# Fitting a helical minibinder to a mixed protein surface

The target, a pyridoxamine 5'-phosphate oxidase family protein, presents strands in which nonpolar side chains lie beside charged and hydroxyl-bearing ones. A binder has to cover the greasy patches without stranding polar groups away from water. All structures and binding effects here are estimates from modeling, untested by experiment.

Target sequence: MKSHPAGATTASSAGSVPGRQMDELGADEALQLLGSAELGRIVFTRHALPAVRPVNHVLDAGDIIVRVQDGSTLAALLATRQGTGVVVAYEADDIDPGEHLGWSVVATGYATAVTDPDEIERYVRLLEPWAVGSASGAIRIRPDLITGFRLREGGP

Starting binder: DRRRRKDLFFIALAVAYHLFRRYRRRNDDGDFYYFHVRHIVRKIAKKFGFDDDAIDLFERFARDLRSIRSFDDARRAYRRFYEELEDALDDR

This is the structural model for those sequences.
Amino acid sequence: MKSHPAGATTASSAGSVPGRQMDELGADEALQLLGSAELGRIVFTRHALPAVRPVNHVLDAGDIIVRVQDGSTLAALLATRQGTGVVVAYEADDIDPGEHLGWSVVATGYATAVTDPDEIERYVRLLEPWAVGSASGAIRIRPDLITGFRLREGGP
Amino acid sequence: DRRRRKDLFFIALAVAYHLFRRYRRRNDDGDFYYFHVRHIVRKIAKKFGFDDDAIDLFERFARDLRSIRSFDDARRAYRRFYEELEDALDDR
Repeated sequence: MKSHPAGATTASSAGSVPGRQMDELGADEALQLLGSAELGRIVFTRHALPAVRPVNHVLDAGDIIVRVQDGSTLAALLATRQGTGVVVAYEADDIDPGEHLGWSVVATGYATAVTDPDEIERYVRLLEPWAVGSASGAIRIRPDLITGFRLREGGP
Repeated sequence: DRRRRKDLFFIALAVAYHLFRRYRRRNDDGDFYYFHVRHIVRKIAKKFGFDDDAIDLFERFARDLRSIRSFDDARRAYRRFYEELEDALDDR
């Protein structure tokens, strides 16, 4: 029997020593895992309220590329912030719903509209399998900061 | 840039709200959410030089979200802390 002294770890102590372990991901591994997922969520702020939009993405040279739906709130916000972009976060994960193991990654940086027509055509084509509705543009998110955790089973 | 630093700290608040919504139902224990949010905030603060009062305010928001049971209460908490943070950043 072991009493819990205080200053709890991340693992559960409800009568079990082995639990889940949280390992911090390095930036490169976090980006690689984000790129292996097909779905993520853009997080941004509008009118002092949080907004979250699920999207599909690809990575291109470390940038996160997503399609923007015509007429969406994010498309409108980017139109008003030409040149400077919009601060966003992008979250992706792959956590098993039964075992609660896997990884979670958040990238933080600026989103800008892709303006080069050749880049737009290439990105729209790359994201076409995921297209829903009318989407004629693309957004580039350049991570300023990327963080993540791996959740794994406690060792034997 | 002062505006960029301010915008990044406000995005950390939005991330905390998002992670609350994302993981609350998928996690039997709220510690993963809390630690993930706290880690993000601390990295932003270190990289961009925010003061301890702003960091403490954000960490209080993350703790409050652990006990909130509805999205309406979470949204009200978000707005309260957004206003507190805005005031703290303008008080320099």

Each variant mutates the parent, meaning the best binder so far.

## Helix 1 and the strand surface

Problem: With lysine in place of Arg4 and isoleucine in place of Tyr23, would binding suffer?

Solution: Yes, predicted binding suffers badly. Lys4 preserves the packing on target Tyr110 and the salt bridge to Asp144. Tyr23, however, hydrogen-bonds to target Asp93 and Ser104 and rests on Ile95, while the shorter, nonpolar isoleucine makes no lasting contact. That loss is the likelier cause, though neither mutation is tested alone.

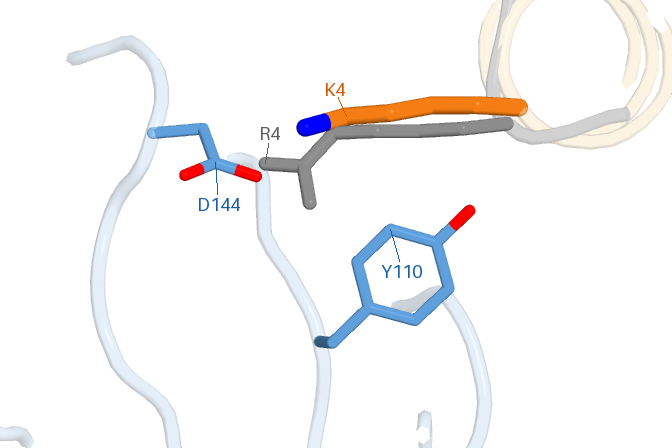
Lysine in place of Arg4 beside target Tyr110 and Asp144, with the old side chain gray, the new one orange and target residues blue. Throughout, dashed lines are the polar contacts of just the one model drawn; the discussion ignores those that don't recur across predictions.

Problem: Would isoleucine in place of Arg3, with phenylalanine in place of His18, compromise the binder's hold?

Solution: Yes, the modeled hold loosens greatly. Ile3 removes a positive charge near target Arg81 and gains packing around Val87 and Tyr110. Phe18 touches the same target residues as histidine (Arg41, Val43, Val52 and Glu91) but cannot hydrogen-bond to Glu91. Leaving that carboxylate beside a nonpolar ring may outweigh any gain.

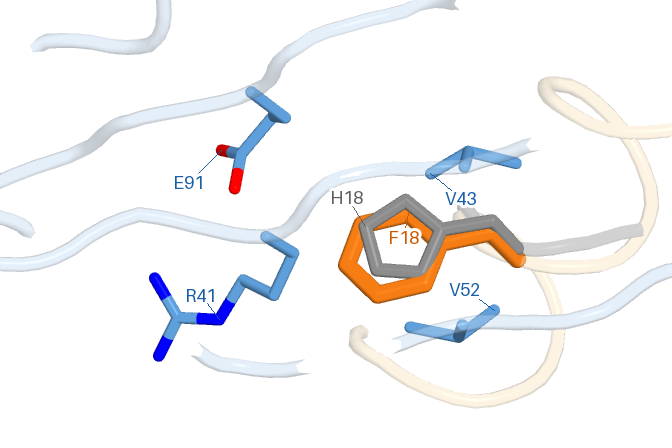
Phenylalanine in place of His18, with target Arg41, Val43, Val52 and Glu91.

Problem: Does phenylalanine in place of Val15 push affinity up or down?

Solution: Far down, by prediction. Valine sits against target Val106; the ring also reaches Ala89 and Glu91, while binder Tyr23 loses its hydrogen bond to target Ser104. The extra bulk probably disturbs how the helix sits.

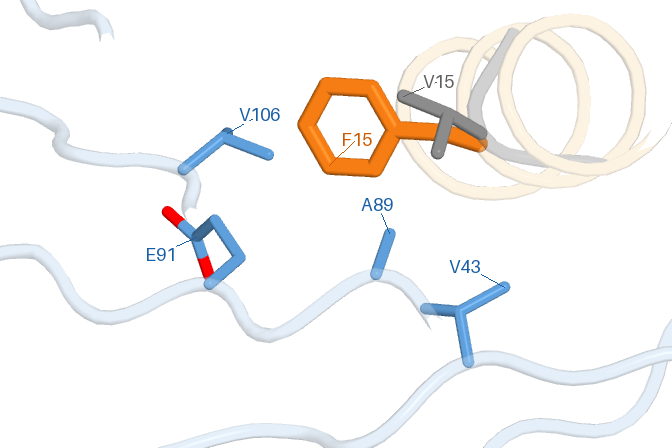
Phenylalanine in place of Val15, with target Val43, Ala89, Glu91 and Val106.

Problem: Does leucine in place of Ala14 bring stronger binding than the parent's?

Solution: No, computed binding weakens sharply. Alanine packs against target Pro50, and leucine adds Val43, Phe44 and Thr45. Yet binder Ile11 loses target Phe44, and binder His18 loses target Val52, suggesting that leucine wedges its neighbors away.

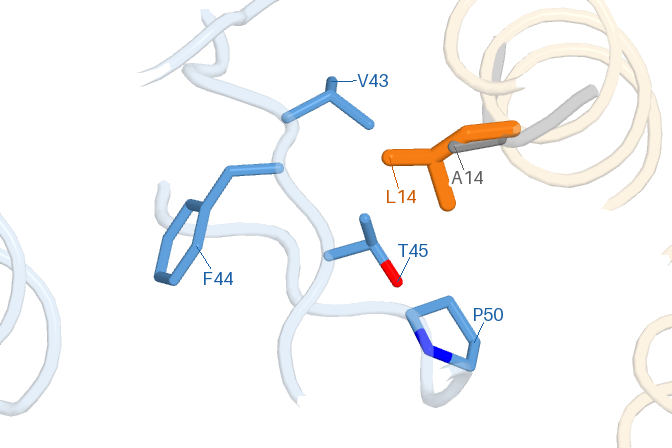
Leucine in place of Ala14, with target Val43, Phe44, Thr45 and Pro50.

## The Pro50 patch and the neighboring strands

Problem: If built, would a variant with tryptophan in place of Tyr78, on helix 4, beat the parent?

Solution: Probably not; it is predicted to fall short. Tyrosine lies on target Leu49 and Pro50 and hydrogen-bonds to Thr45. Tryptophan keeps only Pro50, so its larger ring system seems a poorer fit.

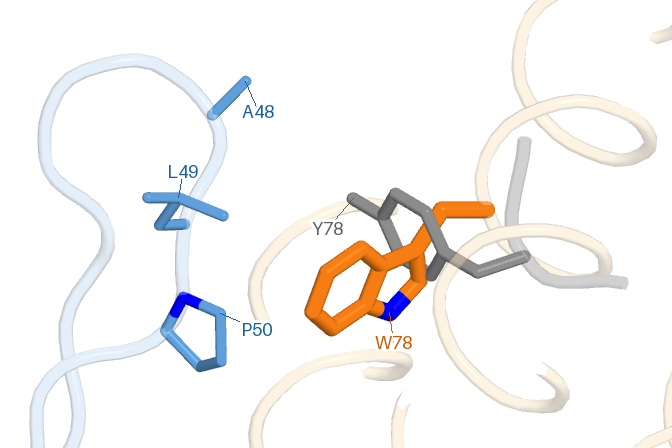
Tryptophan in place of Tyr78, the old binder overlaid on the new pose, with target Ala48, Leu49 and Pro50.

Problem: Would binding suffer with alanine in place of Leu8 and arginine in place of His18, both on helix 1?

Solution: Yes, the model expects weaker binding. Shortening Leu8 gives up its contact with target Val87. Arg18 forms a salt bridge to target Glu91 but brings positive charge close to Arg41, and binder Tyr23 loses its bond to target Asp93. Either mutation could be responsible.

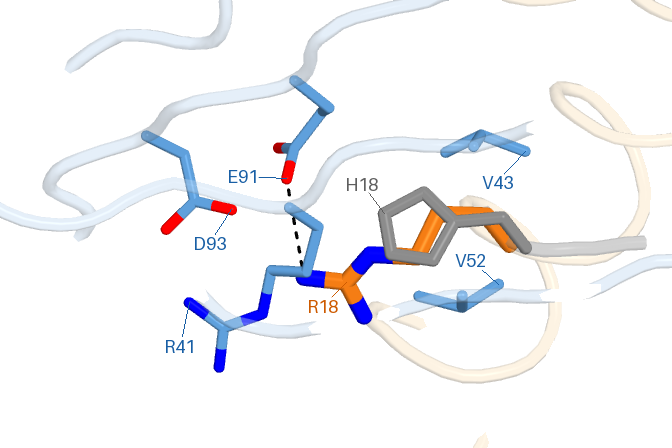
Arginine in place of His18, with target Arg41, Val43, Val52, Glu91 and Asp93.

Problem: Is the hold likely to be compromised by alanine in place of Ile11 (helix 1) and valine in place of Ile44 (helix 2)?

Solution: Yes, a looser hold is predicted. Ile11 covers the target's nonpolar Phe44, Val87 and Val88, whereas alanine only grazes the surface. Val44 still meets target Leu145, which makes the lost packing at position 11 the more plausible explanation.

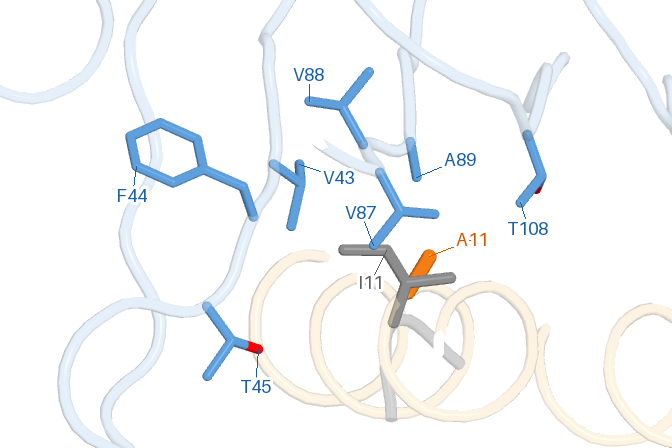
Alanine in place of Ile11, with target Val43, Phe44, Thr45, Val87, Val88, Ala89 and Thr108.

Problem: Which way does affinity move with asparagine in place of Asp29, in a loop, and phenylalanine in place of Tyr78?

Solution: Neither way, the prediction suggests, so the parent stays. Asp29 only brushes target Arg20, and asparagine has no settled partner. Phe78 gives up the hydrogen bond to target Thr45 but keeps Leu49 and Pro50 and adds Ala48. Taken with the tryptophan result, this suggests that ring fit matters more than the hydroxyl.

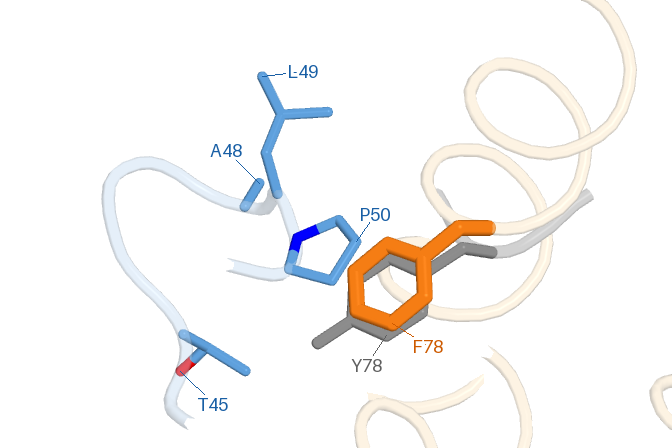
Phenylalanine in place of Tyr78, with target Thr45, Ala48, Leu49 and Pro50.

Problem: Does asparagine in place of Tyr17, on helix 1, strengthen binding?

Solution: No, predicted binding is much weaker. Both side chains touch target Pro50, so the contacts do not explain the drop. Aromatic rings often stack well on proline, and a small amide may be a poor substitute.

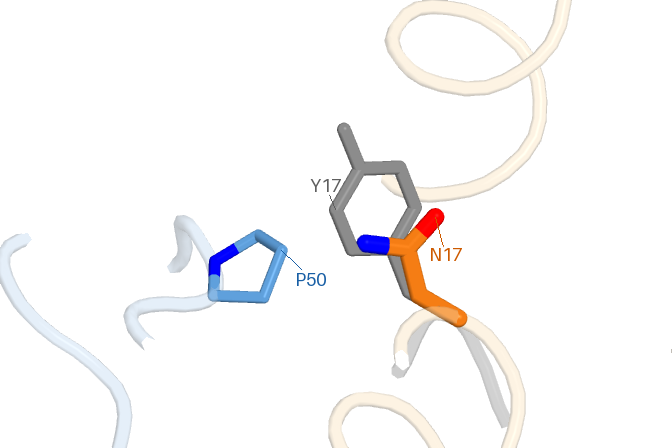
Asparagine in place of Tyr17, with target Pro50.

## Around helices 2 and 4

Problem: Would a variant with glutamine in place of Leu19 (helix 1) and leucine in place of Phe32 (helix 2) outdo the parent?

Solution: Probably not; it binds less well in the model. Position 19 hardly reaches target Glu91 either way. Leu32 retains target Met22 and Leu151 but loses Ser104 and Phe149. Binder His18 and Tyr23 also lose hydrogen bonds, to target Glu91 and Ser104 respectively. Either mutation might unsettle this network.

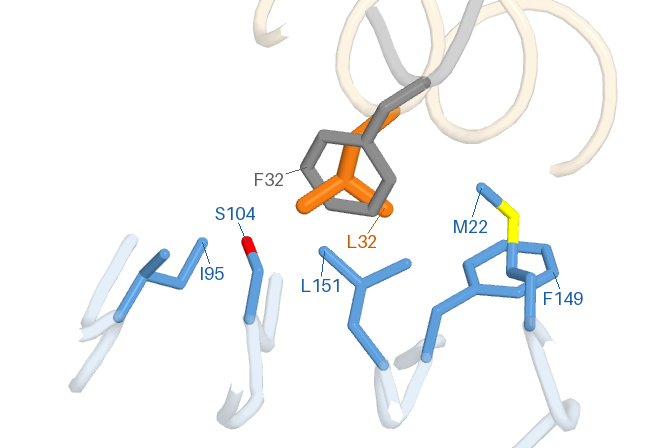
Leucine in place of Phe32, with target Met22, Ile95, Ser104, Phe149 and Leu151.

Problem: If helix 4 had leucine in place of Arg75, would binding suffer?

Solution: No, predicted binding improves. Arginine leans on target Leu49 without forming a salt bridge, while leucine packs against Pro50. A nonpolar side chain plausibly suits this greasy patch better than a charged one. This variant becomes the parent.

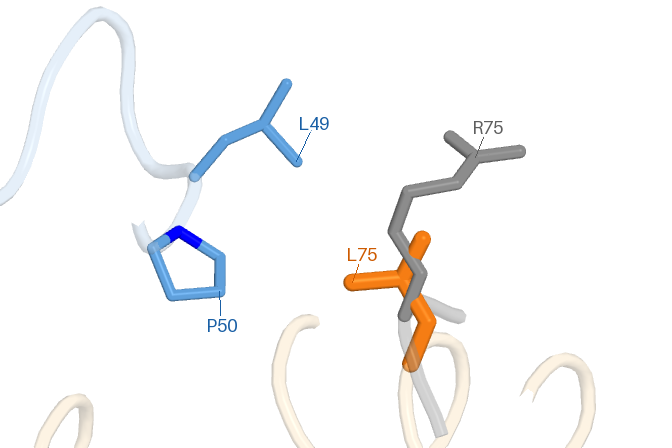
Leucine in place of Arg75, with target Leu49 and Pro50.

Problem: Would serine in place of His18, together with phenylalanine in place of Ile44, compromise the hold?

Solution: Yes, severely, according to the model. Serine loses the hydrogen bond to target Glu91 and only skims Arg41 and Val52. Binder Phe44 keeps target Leu145 and adds Thr108. The emptied space at position 18 looks the likelier culprit, but the pairing leaves that uncertain.

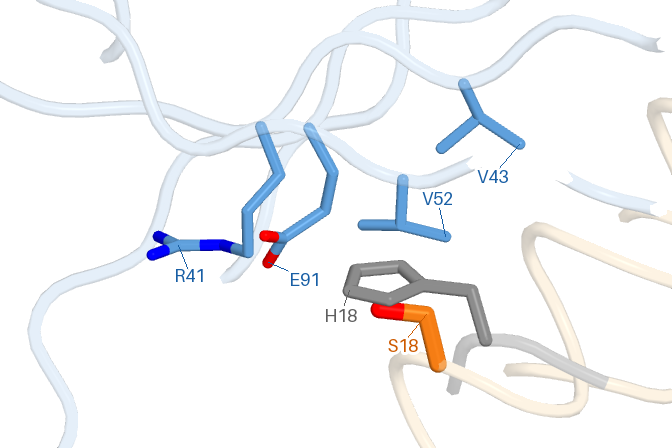
Serine in place of His18, with target Arg41, Val43, Val52 and Glu91.

Problem: Does affinity rise or fall with phenylalanine in place of Asp28, in the loop before helix 2, and tyrosine in place of His36, on that helix?

Solution: Predicted affinity rises. Asp28 has no stable contact, whereas phenylalanine settles against target Ile95, His100 and Leu151. Tyr36 keeps histidine's hydrogen bond to target Ser104 and its packing on Phe149, trading Val106 for contact with Met22 and Ser104. Covering more nonpolar surface probably helps, though the credit cannot be divided. Both mutations pass into the new parent.

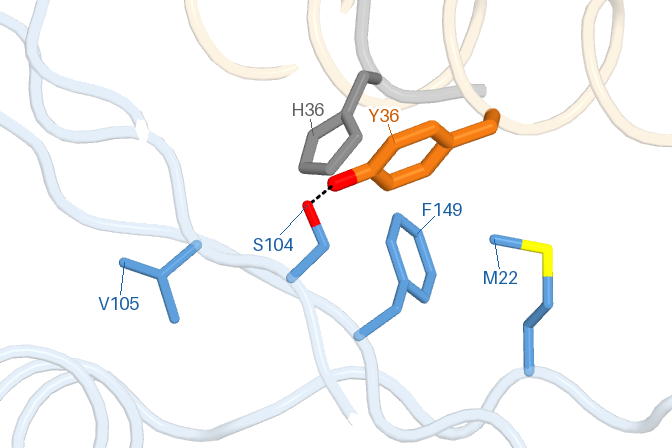
Tyrosine in place of His36, the old binder overlaid on the new pose, with target Met22, Ser104, Val105 and Phe149.

Problem: Do glycine in place of Asn27, in the same loop, and phenylalanine in place of Ile44 give stronger binding?

Solution: Yes, stronger binding is predicted. Position 27 stays at the fringe of target His100, though glycine may ease the loop's turn. Binder Phe44 again spans target Thr108 and Leu145, and binder Lys43 gains contact with Leu145. Either mutation may help, and both are carried forward. The ring's presence here further implicates Ser18 in the earlier loss.

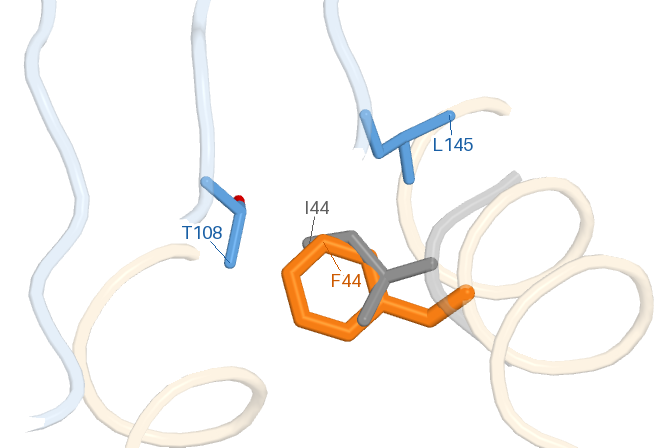
Phenylalanine in place of Ile44, with target Thr108 and Leu145.

Problem: Would a variant with serine in place of His18 and arginine in place of His39, on helix 2, beat the parent?

Solution: Probably not; it is predicted to fall far short. Arg39 gains a salt bridge to target Glu24 and touches Met22, but leaves Phe149. Ser18 touches target Val43 and Val52 without bonding to Glu91, and binder Arg22 also loses its salt bridge to Glu91. Both serine variants fare badly, pointing to position 18, although it is never mutated alone.

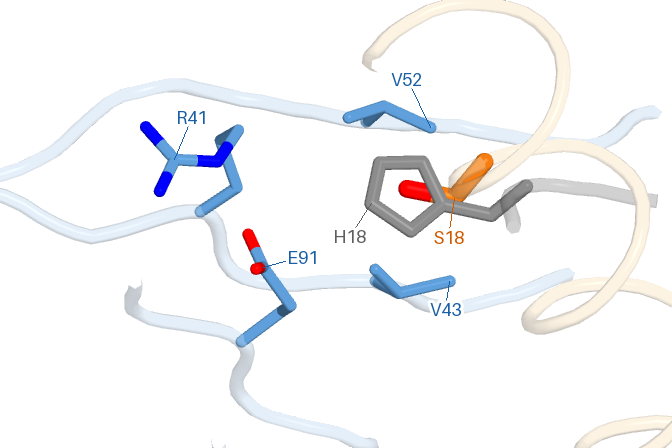
Serine in place of His18, with target Arg41, Val43, Val52 and Glu91.

## The whole interface

The best design adds Gly27, Phe28, Tyr36, Phe44 and Leu75 to the starting binder. It is predicted to bind far better, with a confidently modeled interface.

Final binder: DRRRRKDLFFIALAVAYHLFRRYRRRGFDGDFYYFYVRHIVRKFAKKFGFDDDAIDLFERFARDLRSIRSFDDALRAYRRFYEELEDALDDR

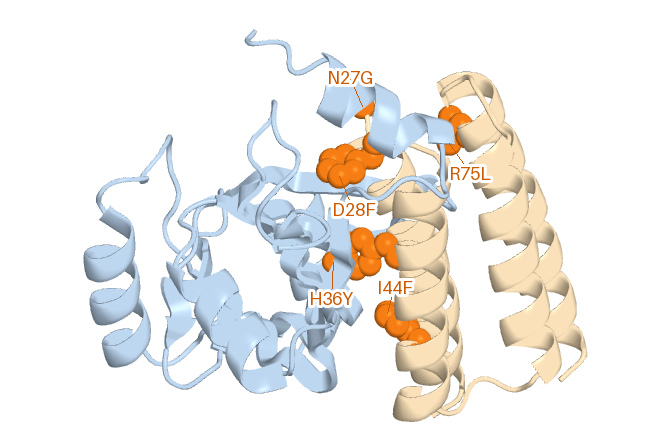
The final complex, with the target pale blue, the binder pale orange and side chains that differ from the start as orange spheres.

The predictions favor keeping helix 1 closely fitted: small residues at binder positions 14 and 15, a larger nonpolar one at 11, and an aromatic ring at 17. Binder His18 and Tyr23 seem to combine packing with hydrogen bonds, the first to target Glu91 and the second to Asp93 and Ser104.

Around that core, the models favor leucine at binder position 75 and a tyrosine-sized ring at 78, both over target Pro50. They also favor, with less certain individual credit, aromatic side chains at binder positions 28, 32, 36 and 44, covering target Ile95, Met22, Leu151, Phe149 and Leu145.

They argue against extra bulk at 14, 15 or 78, against stripping back well-packed side chains, and against leaving target Glu91 or Asp93 without a partner. An added contact or salt bridge is not, by itself, a reason to expect tighter binding.